# Editing a nanobody against a DUF5615 protein

Our target is a bacterial DUF5615 domain-containing protein: MSAMRFLLDENVDVLYHTQLLEREPTIVAWMVGTPGAPPKGTLDPTILVWCERNSFILVTNNRHSMPAHLQDHLAQGQHIPGIFILNAKMSVGETIEELLLIWGASHEQEYRDNIWFLPVSS

Our starting nanobody, numbered sequentially rather than by an antibody scheme: QLQLVESGGGLVQAGGSLRLSCTASGSTLIMGWFRQGPGKEREFVASIKWSSGNTYYVDSVKGRFTISRDNAKNTLYLQMNSLKSEDTAVYYCAALSASGNILTRHWGKGTRVTVSS

A model of the two together, with the target as the first chain:
């Protein structure tokens, strides 16, 4: 089993979750608001703590405030396996292909304590 | 701009073998292969972490395909054995590069593999 697990933020289109599982059924990908995951409305600092405790990489659209949240999280001596920021201008299919490439070849610690921006297709 | 150049595609009999190559013009974090068969969506096939050599394969190709790399030549390979008609597709080399914390995906133009029965 790949070591990477993804938590999809509540603002990420559910189609991302559906398509990831359709193309790779063995991937562990959860959505905020589903059983076992943080409920909808959970604030970002709490989401980061949950991701650390449960060893999930956060996948989110929030490029505006997330860097500050991560800085505060790390300043408290806390950690996270990583944060991927989606590019809303990329298609769902393109994004899934990139996530699969990362998931297939990466160890979970490679993205630790950082925000990683997925590419802009142009 | 990172460029990916594939080669090695062609026509082969079922049960045969082919080796695909993809040379990258610069540094990559991860490289891999996708394929798109007639009338199908592009699907992930295999990937390799460039620094460690760690690999992953989809179930449909495990035991038949081997992904590998040559660091000195900056070249990715896919050795395809025991080919089936279902393996007929355009095979695309893909790479993920990083500049700081920005991950950029690159595609090759593809190389056609046709498996005849």
């Amino acid at each position: 089993m790949s070591a990477m697990r993804f938590l999809l933020d509540e603002n990420v289109d559910v189609l991302y979750h559906t398509q990831l599982l359709e193309r790779e059924p063995t991937i562990v990908a959860w959505m905020v608001g589903t059983p076992g995951a943080p409920p909808k409305g959970t604030l970002d600092p709490t989401i980061l703590v949950w991701c650390e405790r449960n060893s999930f990489i956060l996948v989110t659209n929030n490029r505006h405030s997330m860097p500050a949240h991560l800085q505060d999280h790390l300043a408290q001596g806390q950690h996270i396996p990583g944060i991927f920021i989606l590019n809303a201008k990329m298609s769902v299919g393109e994004t899934i292909e990139e996530l699969l490439l990362i998931w297939g070849a990466s160890h979970e610690q490679e993205y630790r304590d950082n925000i990683w921006f997925l590419p802009v297709s142009s | 701009q990172l460029q990916l150049v594939e080669s090695g595609g062609g026509l082969v009999q079922a049960g045969g073998s082919l080796r695909l190559s993809c040379t990258a013009s610069g540094s990559t974090l991860i490289m891999g292969w996708f394929r798109q068969g007639p009338g199908k969506e592009r699907e992930f096939v295999a990937s390799i972490k460039w620094s460690s050599g760690n690999t992953y394969y989809v179930d449909s190709v495990k035991g038949r395909f081997t992904i590998s790399r040559d660091n000195a030549k900056n070249t990715l390979y896919l050795q395809m054995n025991s080919l089936k008609s279902e393996d007929t597709a355009v095979y695309y080399c893909a790479a993920l590069s990083a500049s700081g914390n920005i991950l950029t995906r690159h595609w090759g133009k593809g190389t056609r593999v046709t498996v005849s029965s």

However plausible they look, the structures and binding effects here are computed, not measured.

## Ile30Trp and Arg105His

We begin with binder Ile30, which rests against target Leu101, Ile102 and Ala105, and binder Arg105, which forms a salt bridge with target Glu94 and touches Glu98. With tryptophan and histidine in their places, predicted affinity decreases. No reliable pose emerges, so we can only suspect that tryptophan is too bulky. The starting design remains the parent, our best so far.

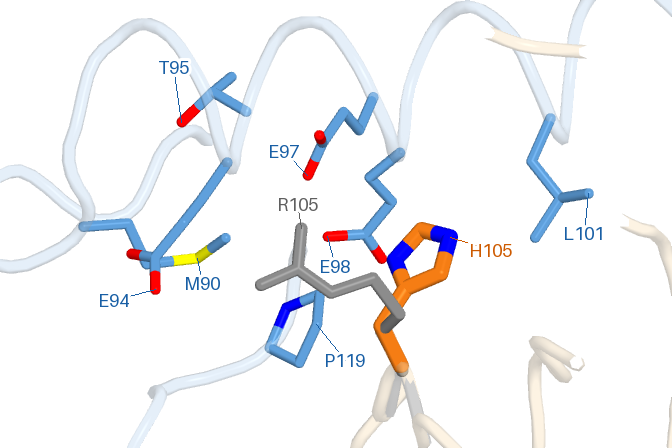
Arg105His laid onto the parent's pose, with the old side chain gray, the new one orange and target residues, including Glu94 and Glu98, blue. These views use one predicted model apiece and draw its polar contacts as dashes; a bond that most other predictions lack is treated as absent in the text.

## Ile102Thr and Leu103Gly

Binder Ile102 grazes target Phe117, while binder Leu103 lies against target Trp116 and pairs its backbone with Phe117. Threonine and glycine bring a predicted loss, and we keep the parent. The variant cannot be placed confidently, but glycine may give up hydrophobic packing and loosen the paired backbone.

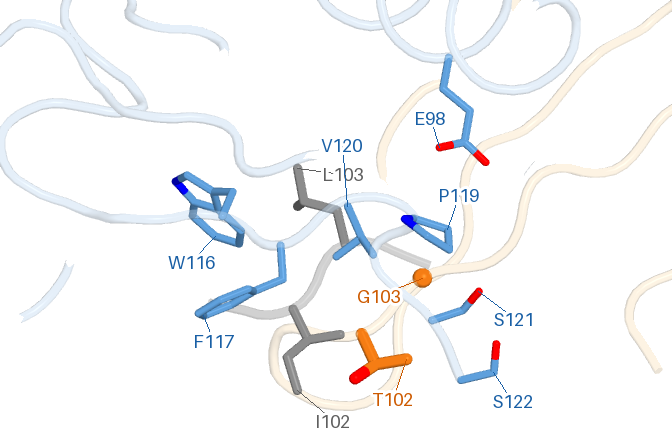
Leu103Gly and Ile102Thr beside target Trp116, Phe117 and Pro119.

## Leu29Val and Ser47Trp

Both old residues make only light contact: binder Leu29 with target Tyr111, and binder Ser47 with target Leu101, Gly104 and Ala105. The edited nanobody is predicted to bind worse and is dropped. Its pose is uncertain, though there may be too little room for tryptophan against the target helix.

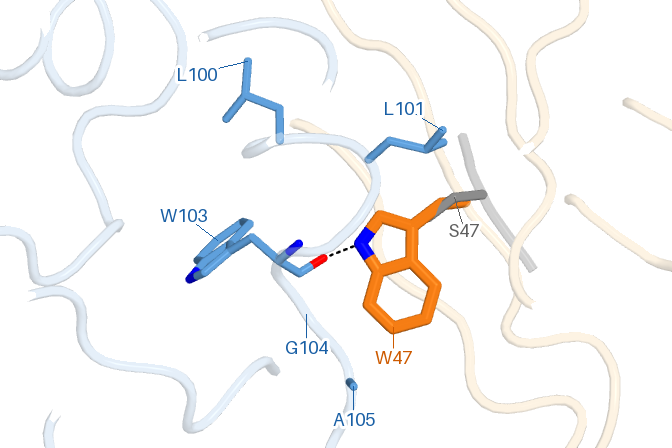
Ser47Trp near target Leu101, Gly104 and Ala105.

## Tyr56Asp and Leu96Ile

Binder Tyr56 hydrogen-bonds to target Glu24 and covers Trp103 and Gly104. Binder Leu96 meets target Glu98 and Ile102. These edits are expected to reduce affinity, so the parent stands. We have no dependable pose, but aspartate would remove an aromatic surface and could put negative charge near target Glu24.

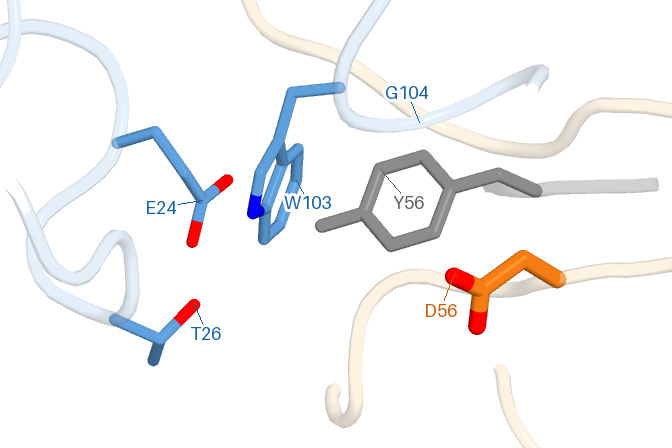
Tyr56Asp with target Glu24, Trp103 and Gly104.

## Asn54Ser and Thr55Asp

This round moves to the rim, where binder Asn54 and Thr55 skim target Ala105 and Gly104, respectively. Predicted affinity is essentially unchanged, and neither edit is kept. The new residues also make only glancing contact, which probably explains the tolerance.

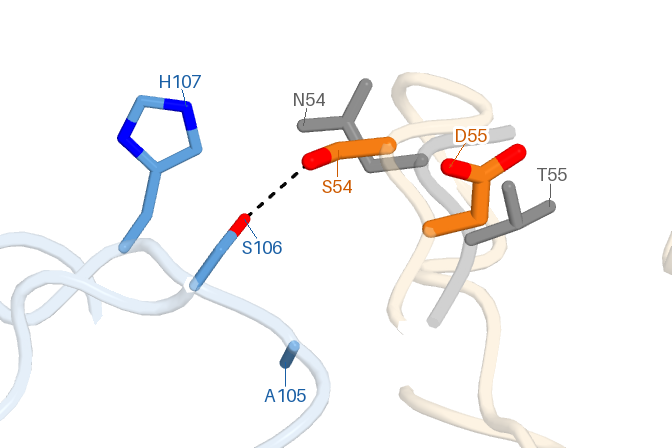
Asn54Ser and Thr55Asp near target Ala105, Ser106 and His107.

## Ile102Val and Arg105Ser

Now we shorten binder Ile102, which brushes target Phe117, and binder Arg105, the salt-bridge partner of target Glu94. The result is a large predicted gain, and this becomes the parent.

Binder Val102 settles against target Pro119, binder Ser105 hydrogen-bonds to target Glu98, and binder Leu103 now reaches target Tyr111 and Leu118. Smaller side chains may let the whole loop seat better, though we cannot divide the credit between them.

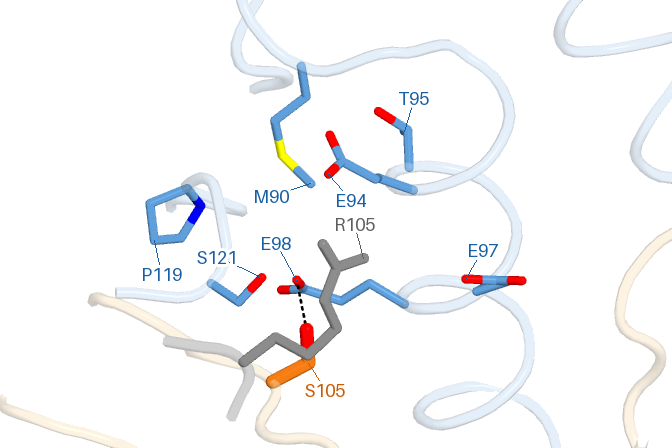
Arg105Ser among target Glu94, Glu97, Glu98 and Pro119.

## Val102Thr and Ser105Arg

Binder Val102, against target Pro119, becomes threonine, while binder Ser105, bonded to target Glu98, returns to arginine. Predicted affinity decreases sharply, so we keep valine and serine.

The arginine forms salt bridges with target Glu94, Glu97 and Glu98. But threonine only grazes target Phe117, and binder Leu103 loses target Tyr111 and Leu118. The added charge pairs apparently cannot make up for the lost hydrophobic fit.

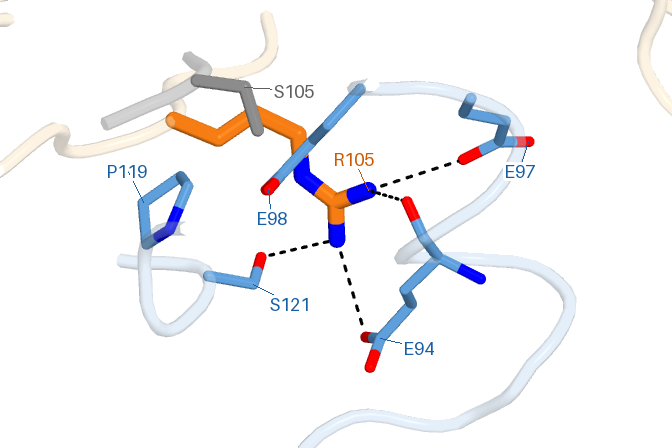
Ser105Arg with target Glu94, Glu97 and Glu98.

## Val102Ile and Thr104Tyr

Here we enlarge binder Val102 and Thr104, which touch target Pro119 and Ser121, respectively. The variant is far inferior by the score and is set aside. It adopts a different pose, with isoleucine on target Trp116 and tyrosine hydrogen-bonded to target Gln71. Perhaps the bulkier loop no longer suits its former seat.

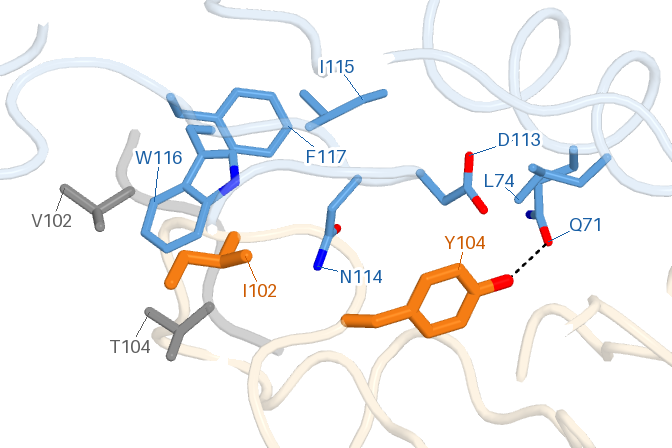
Thr104Tyr and Val102Ile, with the parent laid onto the variant's pose, near target Gln71, Asn114 and Trp116.

## Ala94Ile and Thr104Tyr

Tyrosine again replaces binder Thr104 beside target Ser121, while isoleucine replaces binder Ala94, which scarcely reaches target Leu101. We get a predicted loss, and the parent stays. Isoleucine now contacts target Leu101 and tyrosine target Pro119, but binder Ile30, Phe34 and Tyr56 each lose packing on the target helix. The new contacts seem to come at the expense of established ones.

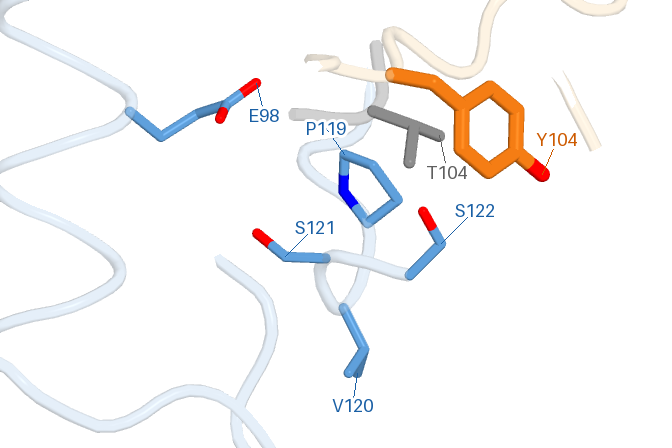
Thr104Tyr beside target Pro119, Val120 and Ser121.

## Leu103Phe and Ser105Asp

Binder Leu103 sits among target Tyr111, Trp116 and Leu118, and binder Ser105 bonds to target Glu98. With phenylalanine and aspartate, the design is predicted to bind about as well, leaving the parent in place. The ring adds target Ile102 and Pro119. Aspartate bonds to the target's tail but sits near the like-charged Glu98, so benefits and costs may cancel.

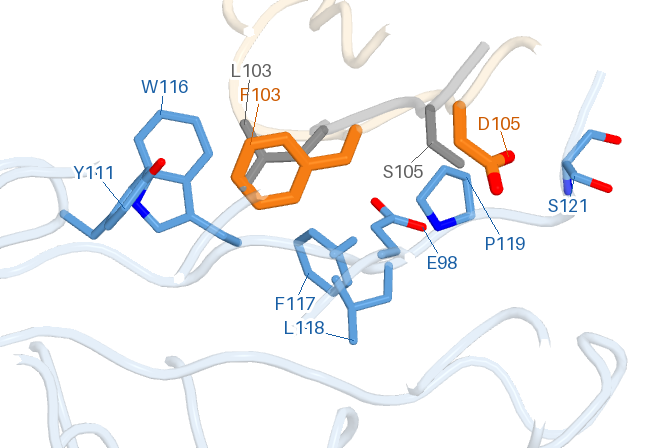
Leu103Phe and Ser105Asp with target Glu98, Tyr111, Trp116 and Pro119.

## Ile30Met and Ser105Lys

Longer, more flexible side chains replace binder Ile30, on target Leu101 and Ala105, and binder Ser105, at target Glu98. This pair is expected to reduce affinity greatly, and we discard it. No trustworthy pose tells us why, but a positive charge at binder position 105 again fails to deliver, despite the nearby target glutamates.

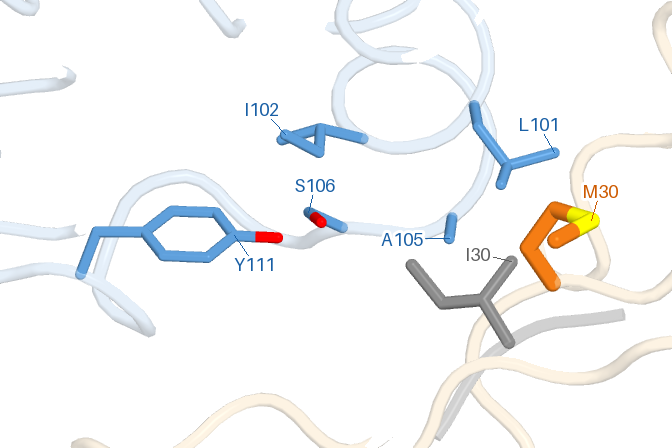
Ile30Met near target Leu101, Ile102 and Ala105.

## Ile30Pro and Met31Phe

We revisit binder Ile30, on target Leu101 and Ala105, together with binder Met31, which just reaches that leucine. The predicted loss is large, so neither edit survives. The binding geometry is unresolved. Proline might distort the backbone, or phenylalanine might disturb the nanobody's own packing.

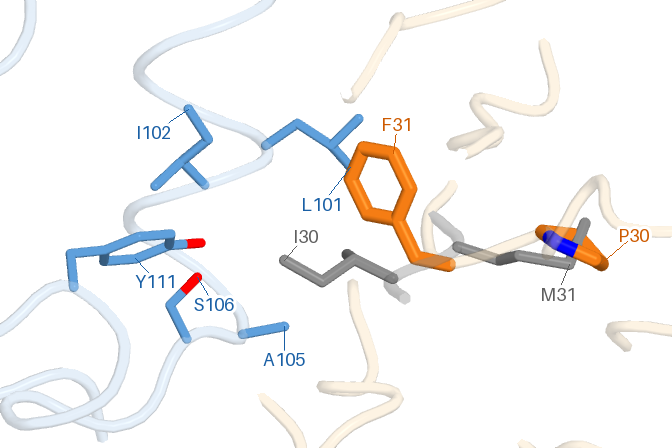
Ile30Pro and Met31Phe laid onto the parent's pose, near target Leu101, Ile102 and Ala105.

## Asn101Asp and Leu103Phe

Binder Asn101 hydrogen-bonds to the backbone of target Ile115 and touches Trp116, while binder Leu103 contacts target Tyr111, Trp116 and Leu118. By the score this round is a draw, and the parent continues. Phenylalanine again adds target Ile102 and Pro119, but aspartate keeps only the backbone pairing with target Phe117. One edit may offset the other, or both may matter little.

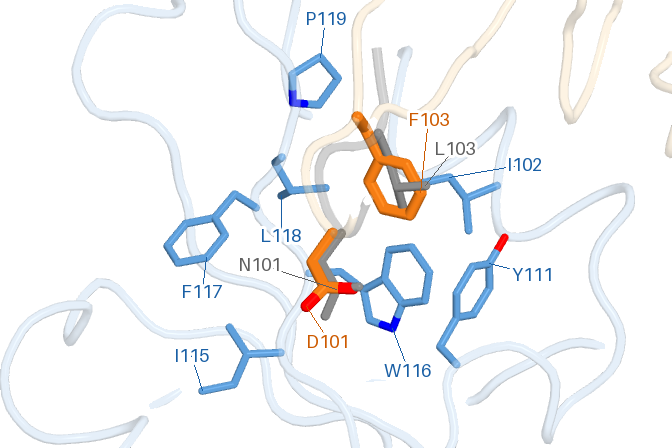
Leu103Phe and Asn101Asp with target Tyr111, Ile115, Trp116 and Phe117.

## Leu29Tyr and Leu103Met

Binder Leu29 has no steady target contact, and binder Leu103 still occupies the patch of target Tyr111, Trp116 and Leu118. With tyrosine and methionine, predicted affinity increases, giving us a new parent.

Tyrosine hydrogen-bonds to target Glu110 and Tyr111. Methionine nestles among target Ile102, Tyr111, Trp116 and Pro119, and its backbone pairs with both Phe117 and Val120. Plausibly, one edit extends the interface while the other molds to the hydrophobic patch, but neither is tested alone.

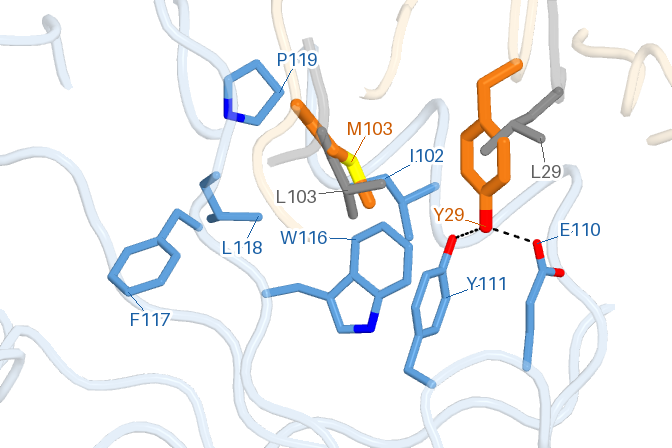
Leu103Met and Leu29Tyr among target Glu110, Tyr111, Trp116 and Pro119.

## Lys49Thr and Thr55Phe

Binder Lys49 touches target Ala105 and forms a salt bridge with Glu110, while binder Thr55 skims target Gly104. The variant is predicted to bind worse and is not carried forward. The new threonine bonds to the backbone of target Ala105 but misses Glu110, and phenylalanine hardly engages. The salt bridge seems to be surrendered for too little in return.

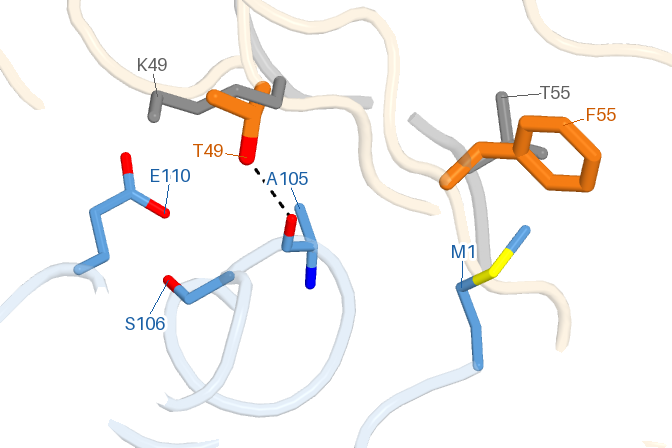
Lys49Thr and Thr55Phe near target Ala105, Ser106 and Glu110.

## Ile30Trp and Asn101Ile

Binder Ile30 lies on target Leu101, Ile102 and Ala105, and binder Asn101 hydrogen-bonds to target Asn114 and Ile115. Predicted affinity decreases steeply, and the parent holds. There is no convincing pose to inspect, but isoleucine's side chain cannot make those hydrogen bonds, and tryptophan may again crowd the helix.

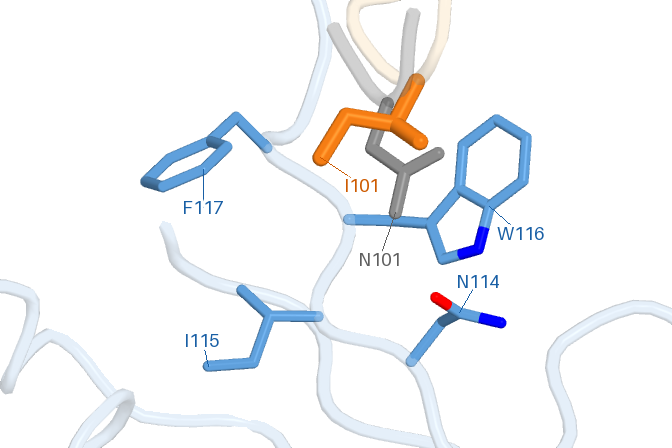
Asn101Ile laid onto the parent's pose, beside target Asn114, Ile115 and Trp116.

## Lys49Leu and Thr55Asn

We return to binder Lys49, paired with target Glu110, and binder Thr55, brushing target Gly104. Leucine and asparagine are expected to enhance affinity, and both enter the parent.

Leucine lies against target Ala105, His107 and Glu110, while asparagine stays peripheral. Binder Ser47 also gains a hydrogen bond to the backbone of target Leu101. The salt bridge thus looks dispensable when broader packing replaces it, although asparagine's share is unknown.

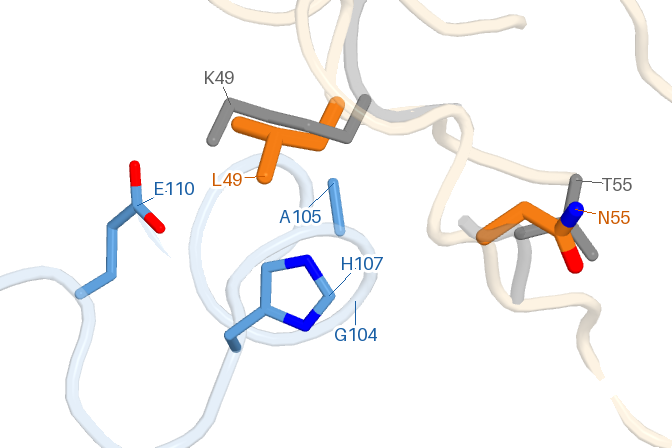
Lys49Leu and Thr55Asn with target Gly104, Ala105, His107 and Glu110.

## Tyr29Asn and Ile48Asp

Binder Tyr29 now bonds to target Glu110 and leans on Tyr111 and Trp116, whereas binder Ile48 scarcely meets target Ala105. The variant is predicted to bind far worse, and we retain the parent. The pose shifts, leaving both new residues only grazing target Ala105. Losing the ring probably costs packing, and aspartate may unsettle the nanobody's framework.

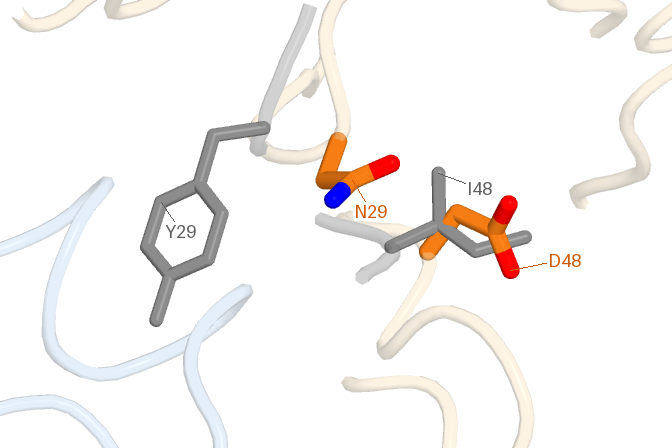
Tyr29Asn and Ile48Asp, with the parent laid onto the variant's pose.

## The edits taken together

Our best design carries Leu29Tyr, Lys49Leu, Thr55Asn, Ile102Val, Leu103Met and Arg105Ser. It has a confidently modelled interface and is predicted to bind far better than the start.

Here is its sequence: QLQLVESGGGLVQAGGSLRLSCTASGSTYIMGWFRQGPGKEREFVASILWSSGNNYYVDSVKGRFTISRDNAKNTLYLQMNSLKSEDTAVYYCAALSASGNVMTSHWGKGTRVTVSS

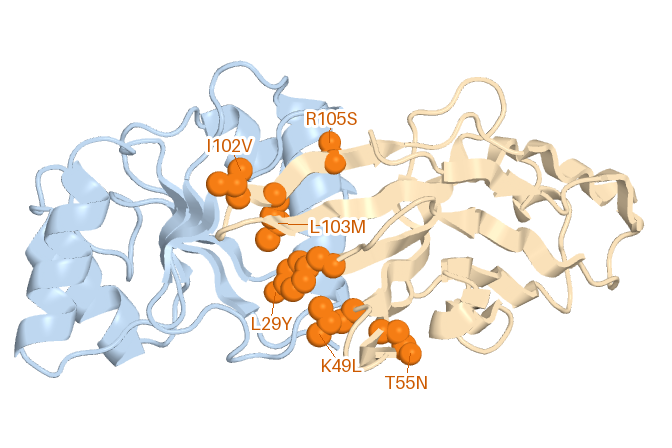
The whole final complex, with the target pale blue, the binder pale orange and side chains that differ from the start as orange spheres.

So what does this target want? Along its strand and tail, from Asn114 to Ser122, the predictions favor a binder loop that pairs backbone to backbone. That loop offers hydrogen-bonding Asn101, compact Val102, flexible hydrophobic Met103 and small polar residues at 104 and 105.

Against the target helix from Glu97 to Ala105, they favor hydrophobic and aromatic cover from binder Ile30, Phe34, Phe44, Tyr56, Leu96 and Trp107, with a small serine at 47. Binder Glu41 and Arg42 retain salt bridges to target Arg23 and Glu97, though no edit tests them. Around target His107, Glu110 and Tyr111, the preferred binder residues are tyrosine at 29 and leucine at 49.

Because every edit comes with a partner, the warnings are inferences. On the binder, the predictions argue against replacing Ile30, adding bulky rings at 47 or 104, stripping the side chain from 103, or putting aspartate at 48 or 56. They also disfavor a long positive side chain at 105, where a close-fitting loop appears to count for more than extra salt bridges.